# Editing a minibinder against a Thalassotalea DUF3718 protein

The target was a DUF3718 domain-containing protein from Thalassotalea, and the sequence used may represent one domain of it. The starting design was an 83-residue minibinder. All structures and outcomes here were computed, and none was measured.

Target sequence: MKTLLLTLSLTTTGFLTLLTNHVQATPMDSYLEKSLIAVCKSTMKGNLLNFSRTLKYYHLTDKTIANGLVCNGSEVTEFARKHGAYKIANRLDKHLHSSTSITDIAAVNKMSITFKE

Starting design: DDDDAVVEFDYPYFGTVRIDLSSSDVTFTVSRGSSMELTWEYESDDDYVYIKGVLSKDFYNDDGSIKVRLKEKFKLKIKKPSN

In silico complex, binder last:
């Protein structure tokens, strides 16, 4: 008598996982907010030298700011244009739609990978 | 089943992200007390694990509108160990 083994194979293709925000203000949250506001303010003022110094001070890059920063509900490049900061808007346009790669992450910070066996 | 890996990396302002694929859980270890949202997915084949996601933090005005937001996308291609 042959026993049929039904093997259920679950193929994991991908999952979106949303974590509930922990709503406690921390020193780093305040610092991050301050730094982003400073970048938005420097963008609005339109002075390229001041903008560069602001990014350097906070260790932010054009790529990160251009692709990820929103100021008062506007993407930062559009925010720059709304305030007549066209030199900054043109500078940021060069970086639009850039994506992070494995090389980009490795260049930003240390990365460690551990496989469990 | 063979995607038993832990991936850790730092961002200057987002803290340390730790992804444990064996439990399908993401553990965000905040090195500087920051909070954030992470949306991520992964796929794998015999040789590689592919991870992509978005780290984001929003700050709001008192009226609920966005004051400032920052998003950072990432993609990782990780070679599985071989015997």
């Amino acid at each position: 008598m042959k026993t049929l083994l039904l093997t259920l194979s679950l193929t994991t293709t991908g999952f979106l996982t949303l974590l509930t925000n922990h709503v406690q203000a921390t020193p780093m949250d305040s610092y991050l907010e301050k730094s982003l506001i400073a970048v938005c303010k420097s963008t609005m003022k339109g002075n390229l030298l001041n903008f560069s110094r602001t990014l350097k001070y906070y260790h932010l890059t054009d790529k990160t700011i251009a692709n990820g920063l929103v100021c008062n509900g506007s993407e930062v490049t559009e925010f720059a244009r709304k305030h007549g900061a066209y030199k900054i808007a043109n500078r940021l346009d060069k970086h639009l739609h850039s994506s992070t790669s494995i090389t980009d992450i490795a260049a930003v910070n240390k990365m460690s990978i551990t496989f469990k066996e | 089943d063979d995607d038993d890996a832990v991936v850790e990396f730092d961002y200057p302002y987002f803290g340390t992200v730790r992804i444990d694929l064996s439990s399908s859980d993401v553990t965000f270890t905040v090195s500087r007390g920051s909070s954030m949202e992470l949306t991520w997915e992964y796929e794998s084949d015999d040789d590689y694990v592919y991870i992509k996601g978005v780290l984001s933090k929003d700050f709001y005005n008192d009226d609920g509108s966005i004051k400032v937001r920052l998003k950072e996308k990432f993609k990782l291609k990780i070679k599985k160990p071989s015997n």

The site on the target included a helical surface around D29, L32, E33 and L36, a short strand from L69 to C71, and the C-terminal tail. The binder's first strand lay along that tail, its fifth strand and Y13 met the helical surface, and its sixth strand paired with the target's short strand. Each trial applied one edit to the best design so far.

## Trial 1: F9G

With F9G, in the binder's first strand, the design was expected to be a weaker binder. F9 had rested against target I105 and M111, whereas the glycine variant could not be placed on the target reliably. Glycine removes the hydrophobic side chain and tends to loosen a strand, and either effect may have contributed. F9 was retained.

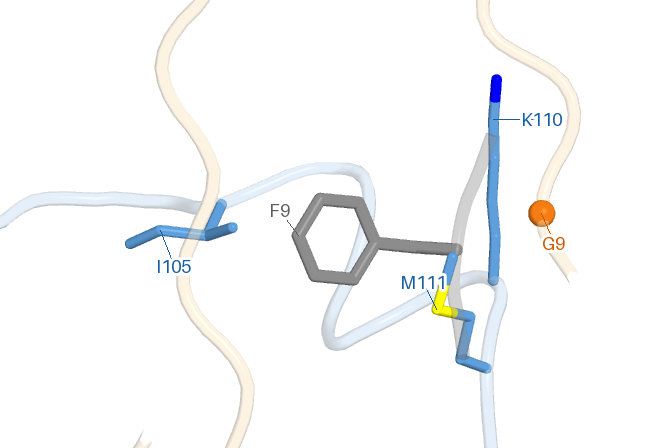
F9G near target I105, K110 and M111, with the old side chain in gray, the new one in orange and target residues in blue. The close-ups each come from a single predicted structure, whose polar contacts are dashed; a bond that most other predictions lack is treated as absent in the text.

## Trial 2: W40V

W40V, in the fourth strand, left predicted binding about the same. The tryptophan had no consistent contact with the target, and the smaller valine only grazed target F15. A backbone hydrogen bond between binder K75 and target I102 was lost at no evident cost. The edit was not kept.

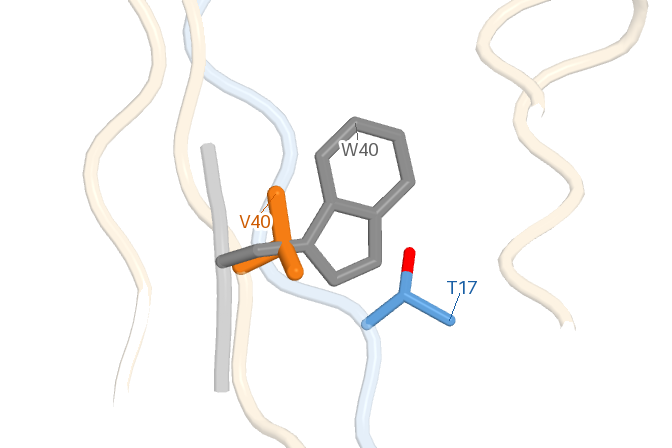
W40V beside target T17.

## Trial 3: R32G

The loop edit R32G gave a design expected to be a stronger binder. The arginine had only brushed target M28, and the glycine made no lasting contact. The binder settled differently, bringing its Y13 against target S35 while its E8 lost a backbone hydrogen bond with target S112.

Replacing a long, charged side chain with flexible glycine may have let the loop relax, though the contacts did not establish this. The variant became the best design so far.

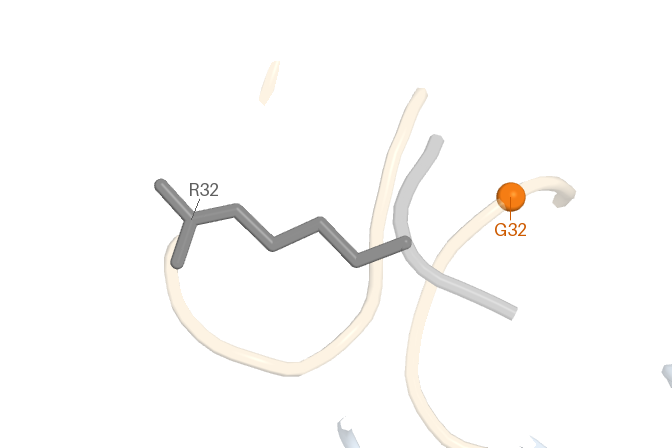
R32G, with the old binder laid onto the new pose and no target residue close enough to draw.

## Trial 4: K71I

A weaker binder was expected from K71I, in the sixth strand. Isoleucine preserved the lysine's backbone hydrogen bond with target G68 and added packing against that residue. However, the binder moved, and its I66 lost a backbone hydrogen bond with target G73. Binder Y13 left target Y31 and S35 and gained a hydrogen bond to the target H59 backbone. These distant changes may have outweighed the local gain, and K71 stayed.

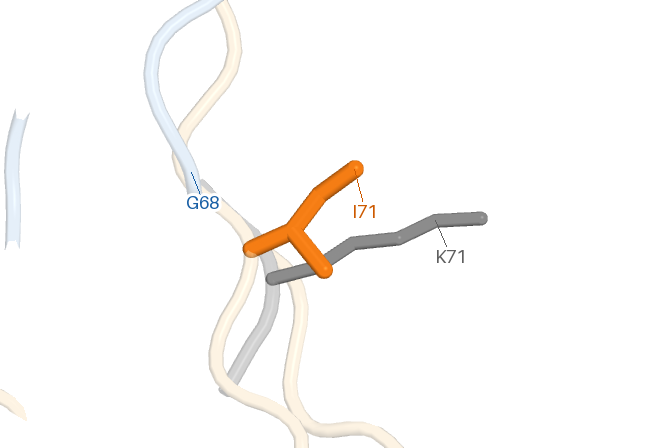
K71I next to target G68.

## Trial 5: N83D

N83D made no appreciable difference to predicted binding. Neither asparagine nor aspartate at the binder's C-terminus engaged the target consistently, so the added negative charge had no obvious partner. The binder's placement changed, but the edit was not carried forward.

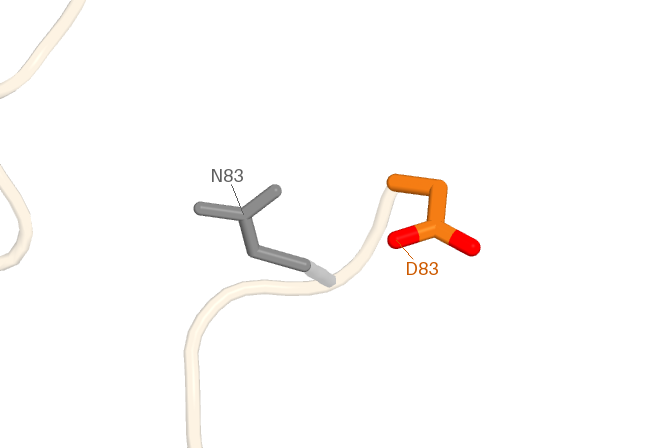
N83D, with the old binder laid onto the new pose and no target residue within drawing range.

## Trial 6: F59S

After F59S, in the fifth strand, the design was expected to bind about as well as before. The phenylalanine ring had covered target D29, L32, E33 and L36. Serine instead lay against target M28 and E33 and formed a hydrogen bond with E33.

As the binder repositioned, its V68 reached target M28 and its K71 leaned on target G68. Binder Y13 lost target Y31 and S35, and its hydrogen bond moved from the backbone of target Y58 to that of H59. The serine's polar bond and the new packing may have offset the loss of the ring. F59 was retained.

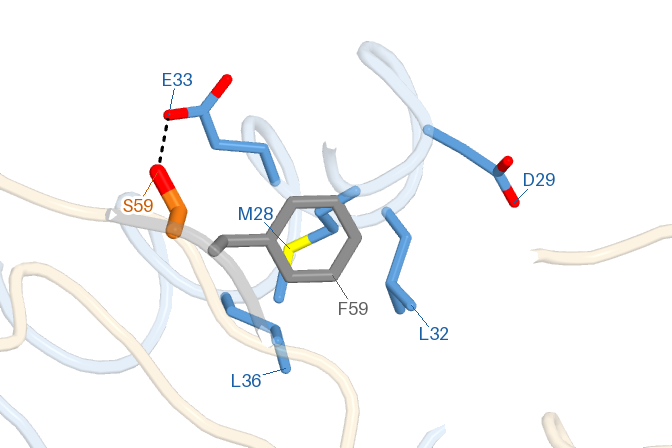
F59S among target M28, D29, L32, E33 and L36.

## Trial 7: D4S

Predicted binding was essentially unchanged by D4S, in the binder's N-terminal loop. Aspartate had made glancing contact with target F115 and K116, and serine did likewise with T114 and K116 in a shifted complex. The acidic charge apparently added little, even near a lysine. The edit was set aside.

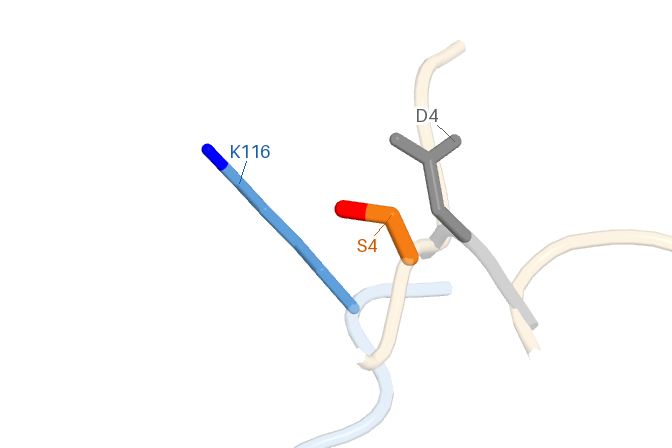
D4S near target K116.

## Trial 8: A5K

A5K, in the same loop, also gave a binder of similar predicted strength. Alanine had skimmed target F115, and the longer lysine only skimmed F115 and K116. In the altered arrangement, binder I66 gained packing against target C40, K41 and C71, while binder Y13 lost target Y31, S35 and its hydrogen bond to the Y58 backbone. These changes may have balanced out, and A5 stayed.

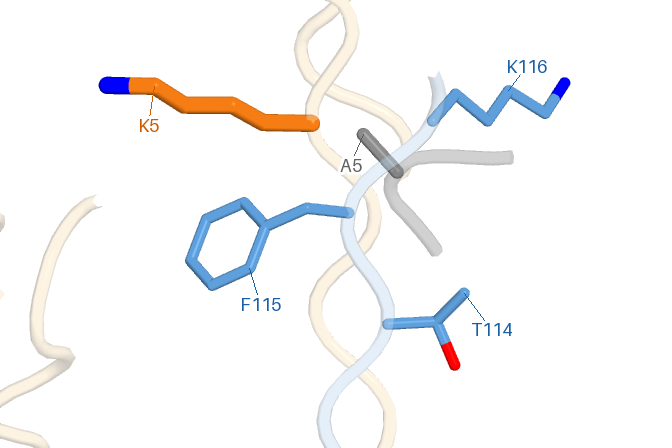
A5K alongside target T114, F115 and K116.

## Trial 9: R69H

The R69H variant, edited in the sixth strand, was expected to be a weaker binder. Histidine, like arginine, lay against target V70 and shared a backbone hydrogen bond with it, so the local contacts did not explain the result. The binder moved, however, and its I66 lost the backbone bond with target G73, as it had with K71I. Disturbed pairing along this edge was a possible cause. R69 was retained.

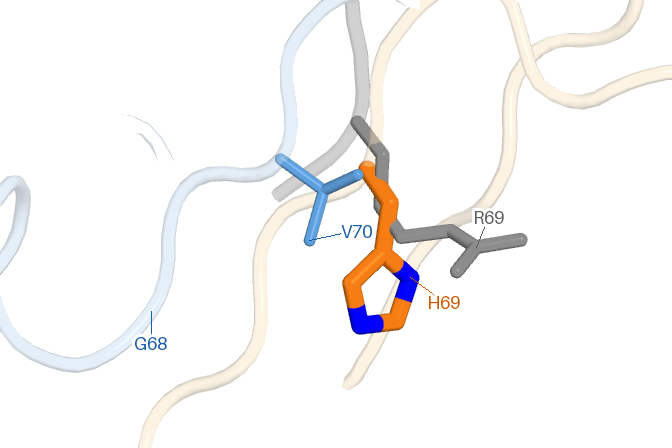
R69H beside target G68 and V70.

## Trial 10: F59K

F59K was expected to make the design a weaker binder. The ring's contacts with target D29, L32, E33 and L36 gave way to lysine packing against M28 and E33. The binder shifted, its Y13 rearranged as with F59S, and its S35 gained packing and a hydrogen bond to the backbone at target T26.

Despite the acidic neighbours, lysine formed neither a salt bridge nor the hydrogen bond seen with serine. It may therefore have given up the ring's packing without adequate compensation. The edit was discarded.

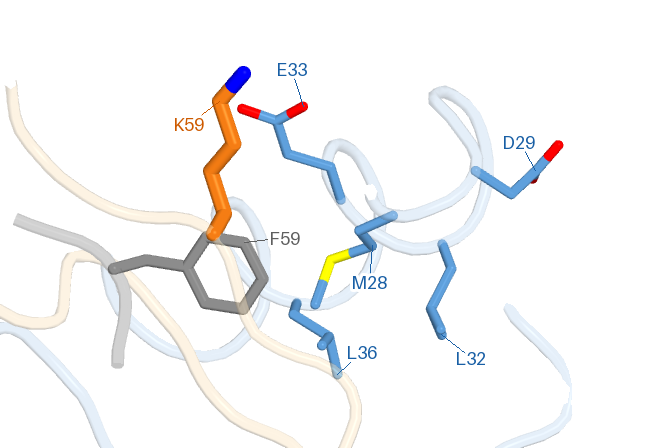
F59K among target M28, D29, L32, E33 and L36.

## Trial 11: K73R

Expected binding held roughly level with K73R, in the sixth strand. The lysine had used its backbone to hydrogen-bond with target T100. In the adjusted complex, arginine bonded to the backbone of target N67 instead. The swap conserved the charge and seemed to trade one polar attachment for another. It was not adopted.

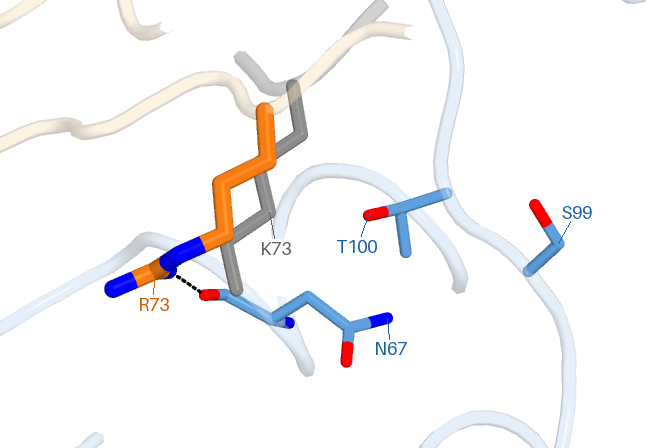
K73R near target N67, S99 and T100.

## Trial 12: K79Y

Introducing K79Y, late in the sixth strand, produced what was expected to be a weaker binder. Lysine had made no regular contact, and tyrosine reached target F115 only marginally. The binder moved, its K71 gained packing against target G68, and its Y13 lost target Y31, S35 and the bond to the Y58 backbone. The same Y13 losses had been tolerated with A5K, so they could not explain the decline alone. K79 stayed.

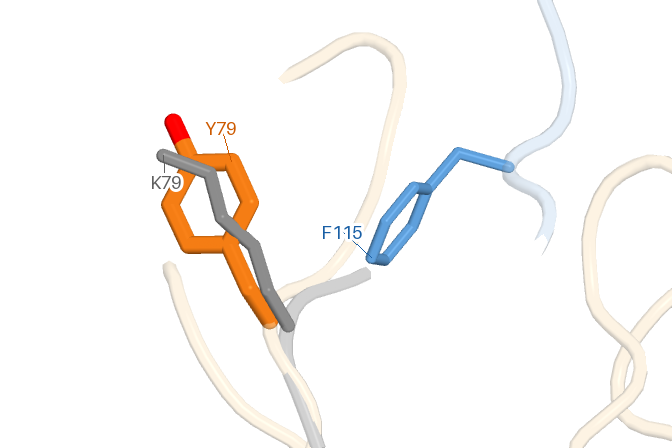
K79Y near target F115, with the old binder laid onto the new pose.

## Trial 13: F74S

With F74S, also in the sixth strand, a weaker binder was expected. By this stage F74 had only a faint contact with target T100, and serine had none that persisted. The complex rearranged, and binder Y13 changed partners as it had with F59S. The ring may have supported the binder's own strand structure, but the contacts left the cause open. F74 was retained.

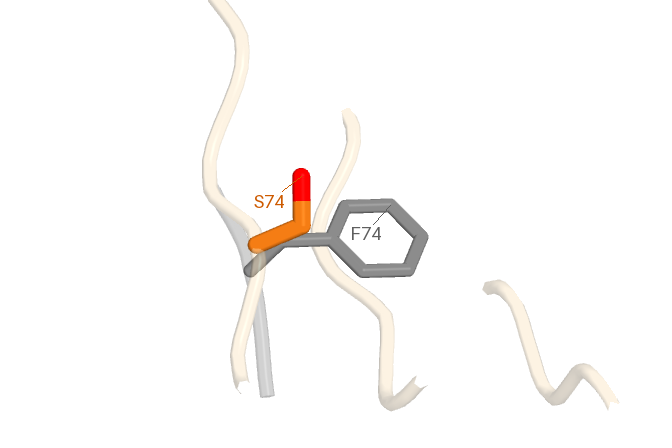
F74S, with the old binder laid onto the new pose and no target residue near enough to show.

## Trial 14: E41G

E41G, in the fourth strand, was about neutral for predicted binding. Glutamate had no persistent target partner, and glycine came only fleetingly near target F15. The binder's position changed, and its K75 gained packing against target I102. Like neighbouring position 40, this site seemed peripheral, and the edit was not kept.

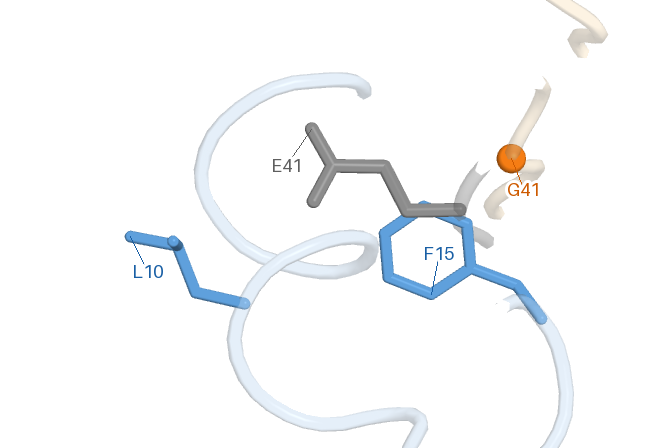
E41G near target L10 and F15.

## Trial 15: F9M

F9M, in the first strand, gave a design expected to be a far stronger binder. In the best design so far, F9 had lain against target N109 and M111. Methionine contacted M111 alone, and the binder took up a new position.

Methionine is hydrophobic but narrower and more flexible than phenylalanine. Taken with F9G, this suggested that the position needed a nonpolar side chain able to adapt to the target's tail, although the contacts did not account for the size of the gain. The variant, which also carried R32G, became the best design so far.

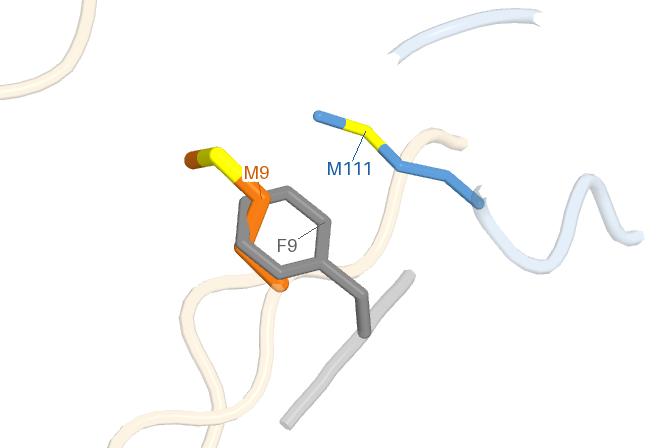
F9M beside target M111, with the old binder laid onto the new pose.

## Trial 16: K77R

The sixth-strand edit K77R was expected to yield an equally strong binder, more or less. Lysine had only a slight contact with target D104. Arginine formed a salt bridge with it, along with backbone hydrogen bonds to target T103 and I105. As the binder moved, its K75 gained packing against target T100 and I102 and a backbone bond with T103. Why these additions brought no predicted benefit was unclear, and the edit was not kept.

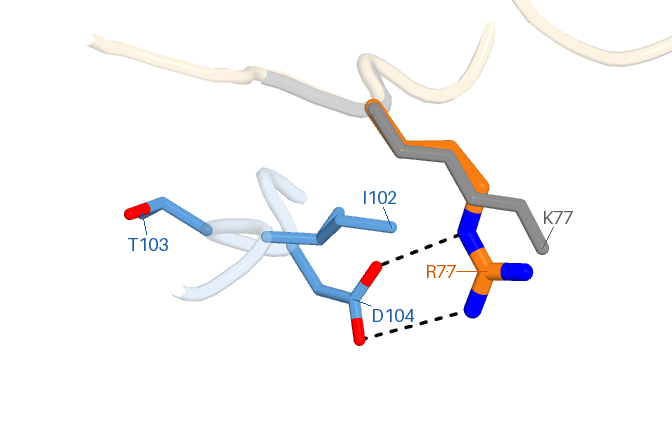
K77R alongside target I102, T103 and D104.

## The final design

The best design overall came from trial 15 and carried R32G and F9M. It was expected to be a far stronger binder than the starting design, and its interface was predicted with confidence.

Final design: DDDDAVVEMDYPYFGTVRIDLSSSDVTFTVSGGSSMELTWEYESDDDYVYIKGVLSKDFYNDDGSIKVRLKEKFKLKIKKPSN

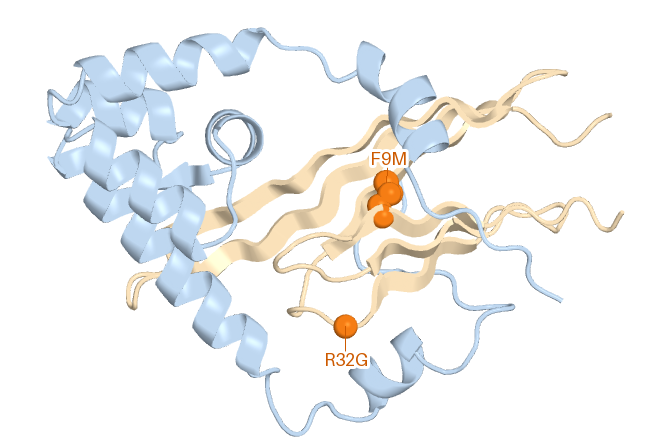
The final complex, with the target in pale blue, the binder in pale orange and the side chains that differ from the start as orange spheres.

## What the predictions favored

The predictions favored strand pairing in two places. Binder V6 and E8 made backbone hydrogen bonds with target T114 and S112, while the nonpolar V7 and M9 met target M111. At position 9, methionine was much preferred to phenylalanine, and glycine was disfavored. Along the other edge, the backbones of binder I66, K67, R69 and K71 paired with target G73, N72, V70 and G68. Arginine at 69 and lysine at 71 fared better than histidine and isoleucine, respectively.

The target's helical surface was served by hydrophobic side chains with polar bonds around them. Binder Y13 lay against target M28, Y31, L32 and L60, and F59, V68 and L70 gathered around target L36. Binder S35, K67 and E72 supplied polar partners for target D29, E33 and T64, although none of these three was varied. Position 59 accepted phenylalanine or a hydrogen-bonding serine, but lysine was disfavored.

Away from the main contacts, the predictions favored glycine over arginine at binder position 32 and argued against F74S and K79Y. The edits tried at positions 4, 5, 40, 41, 73, 77 and 83 made little difference, and extra contacts alone were no reliable sign of stronger predicted binding.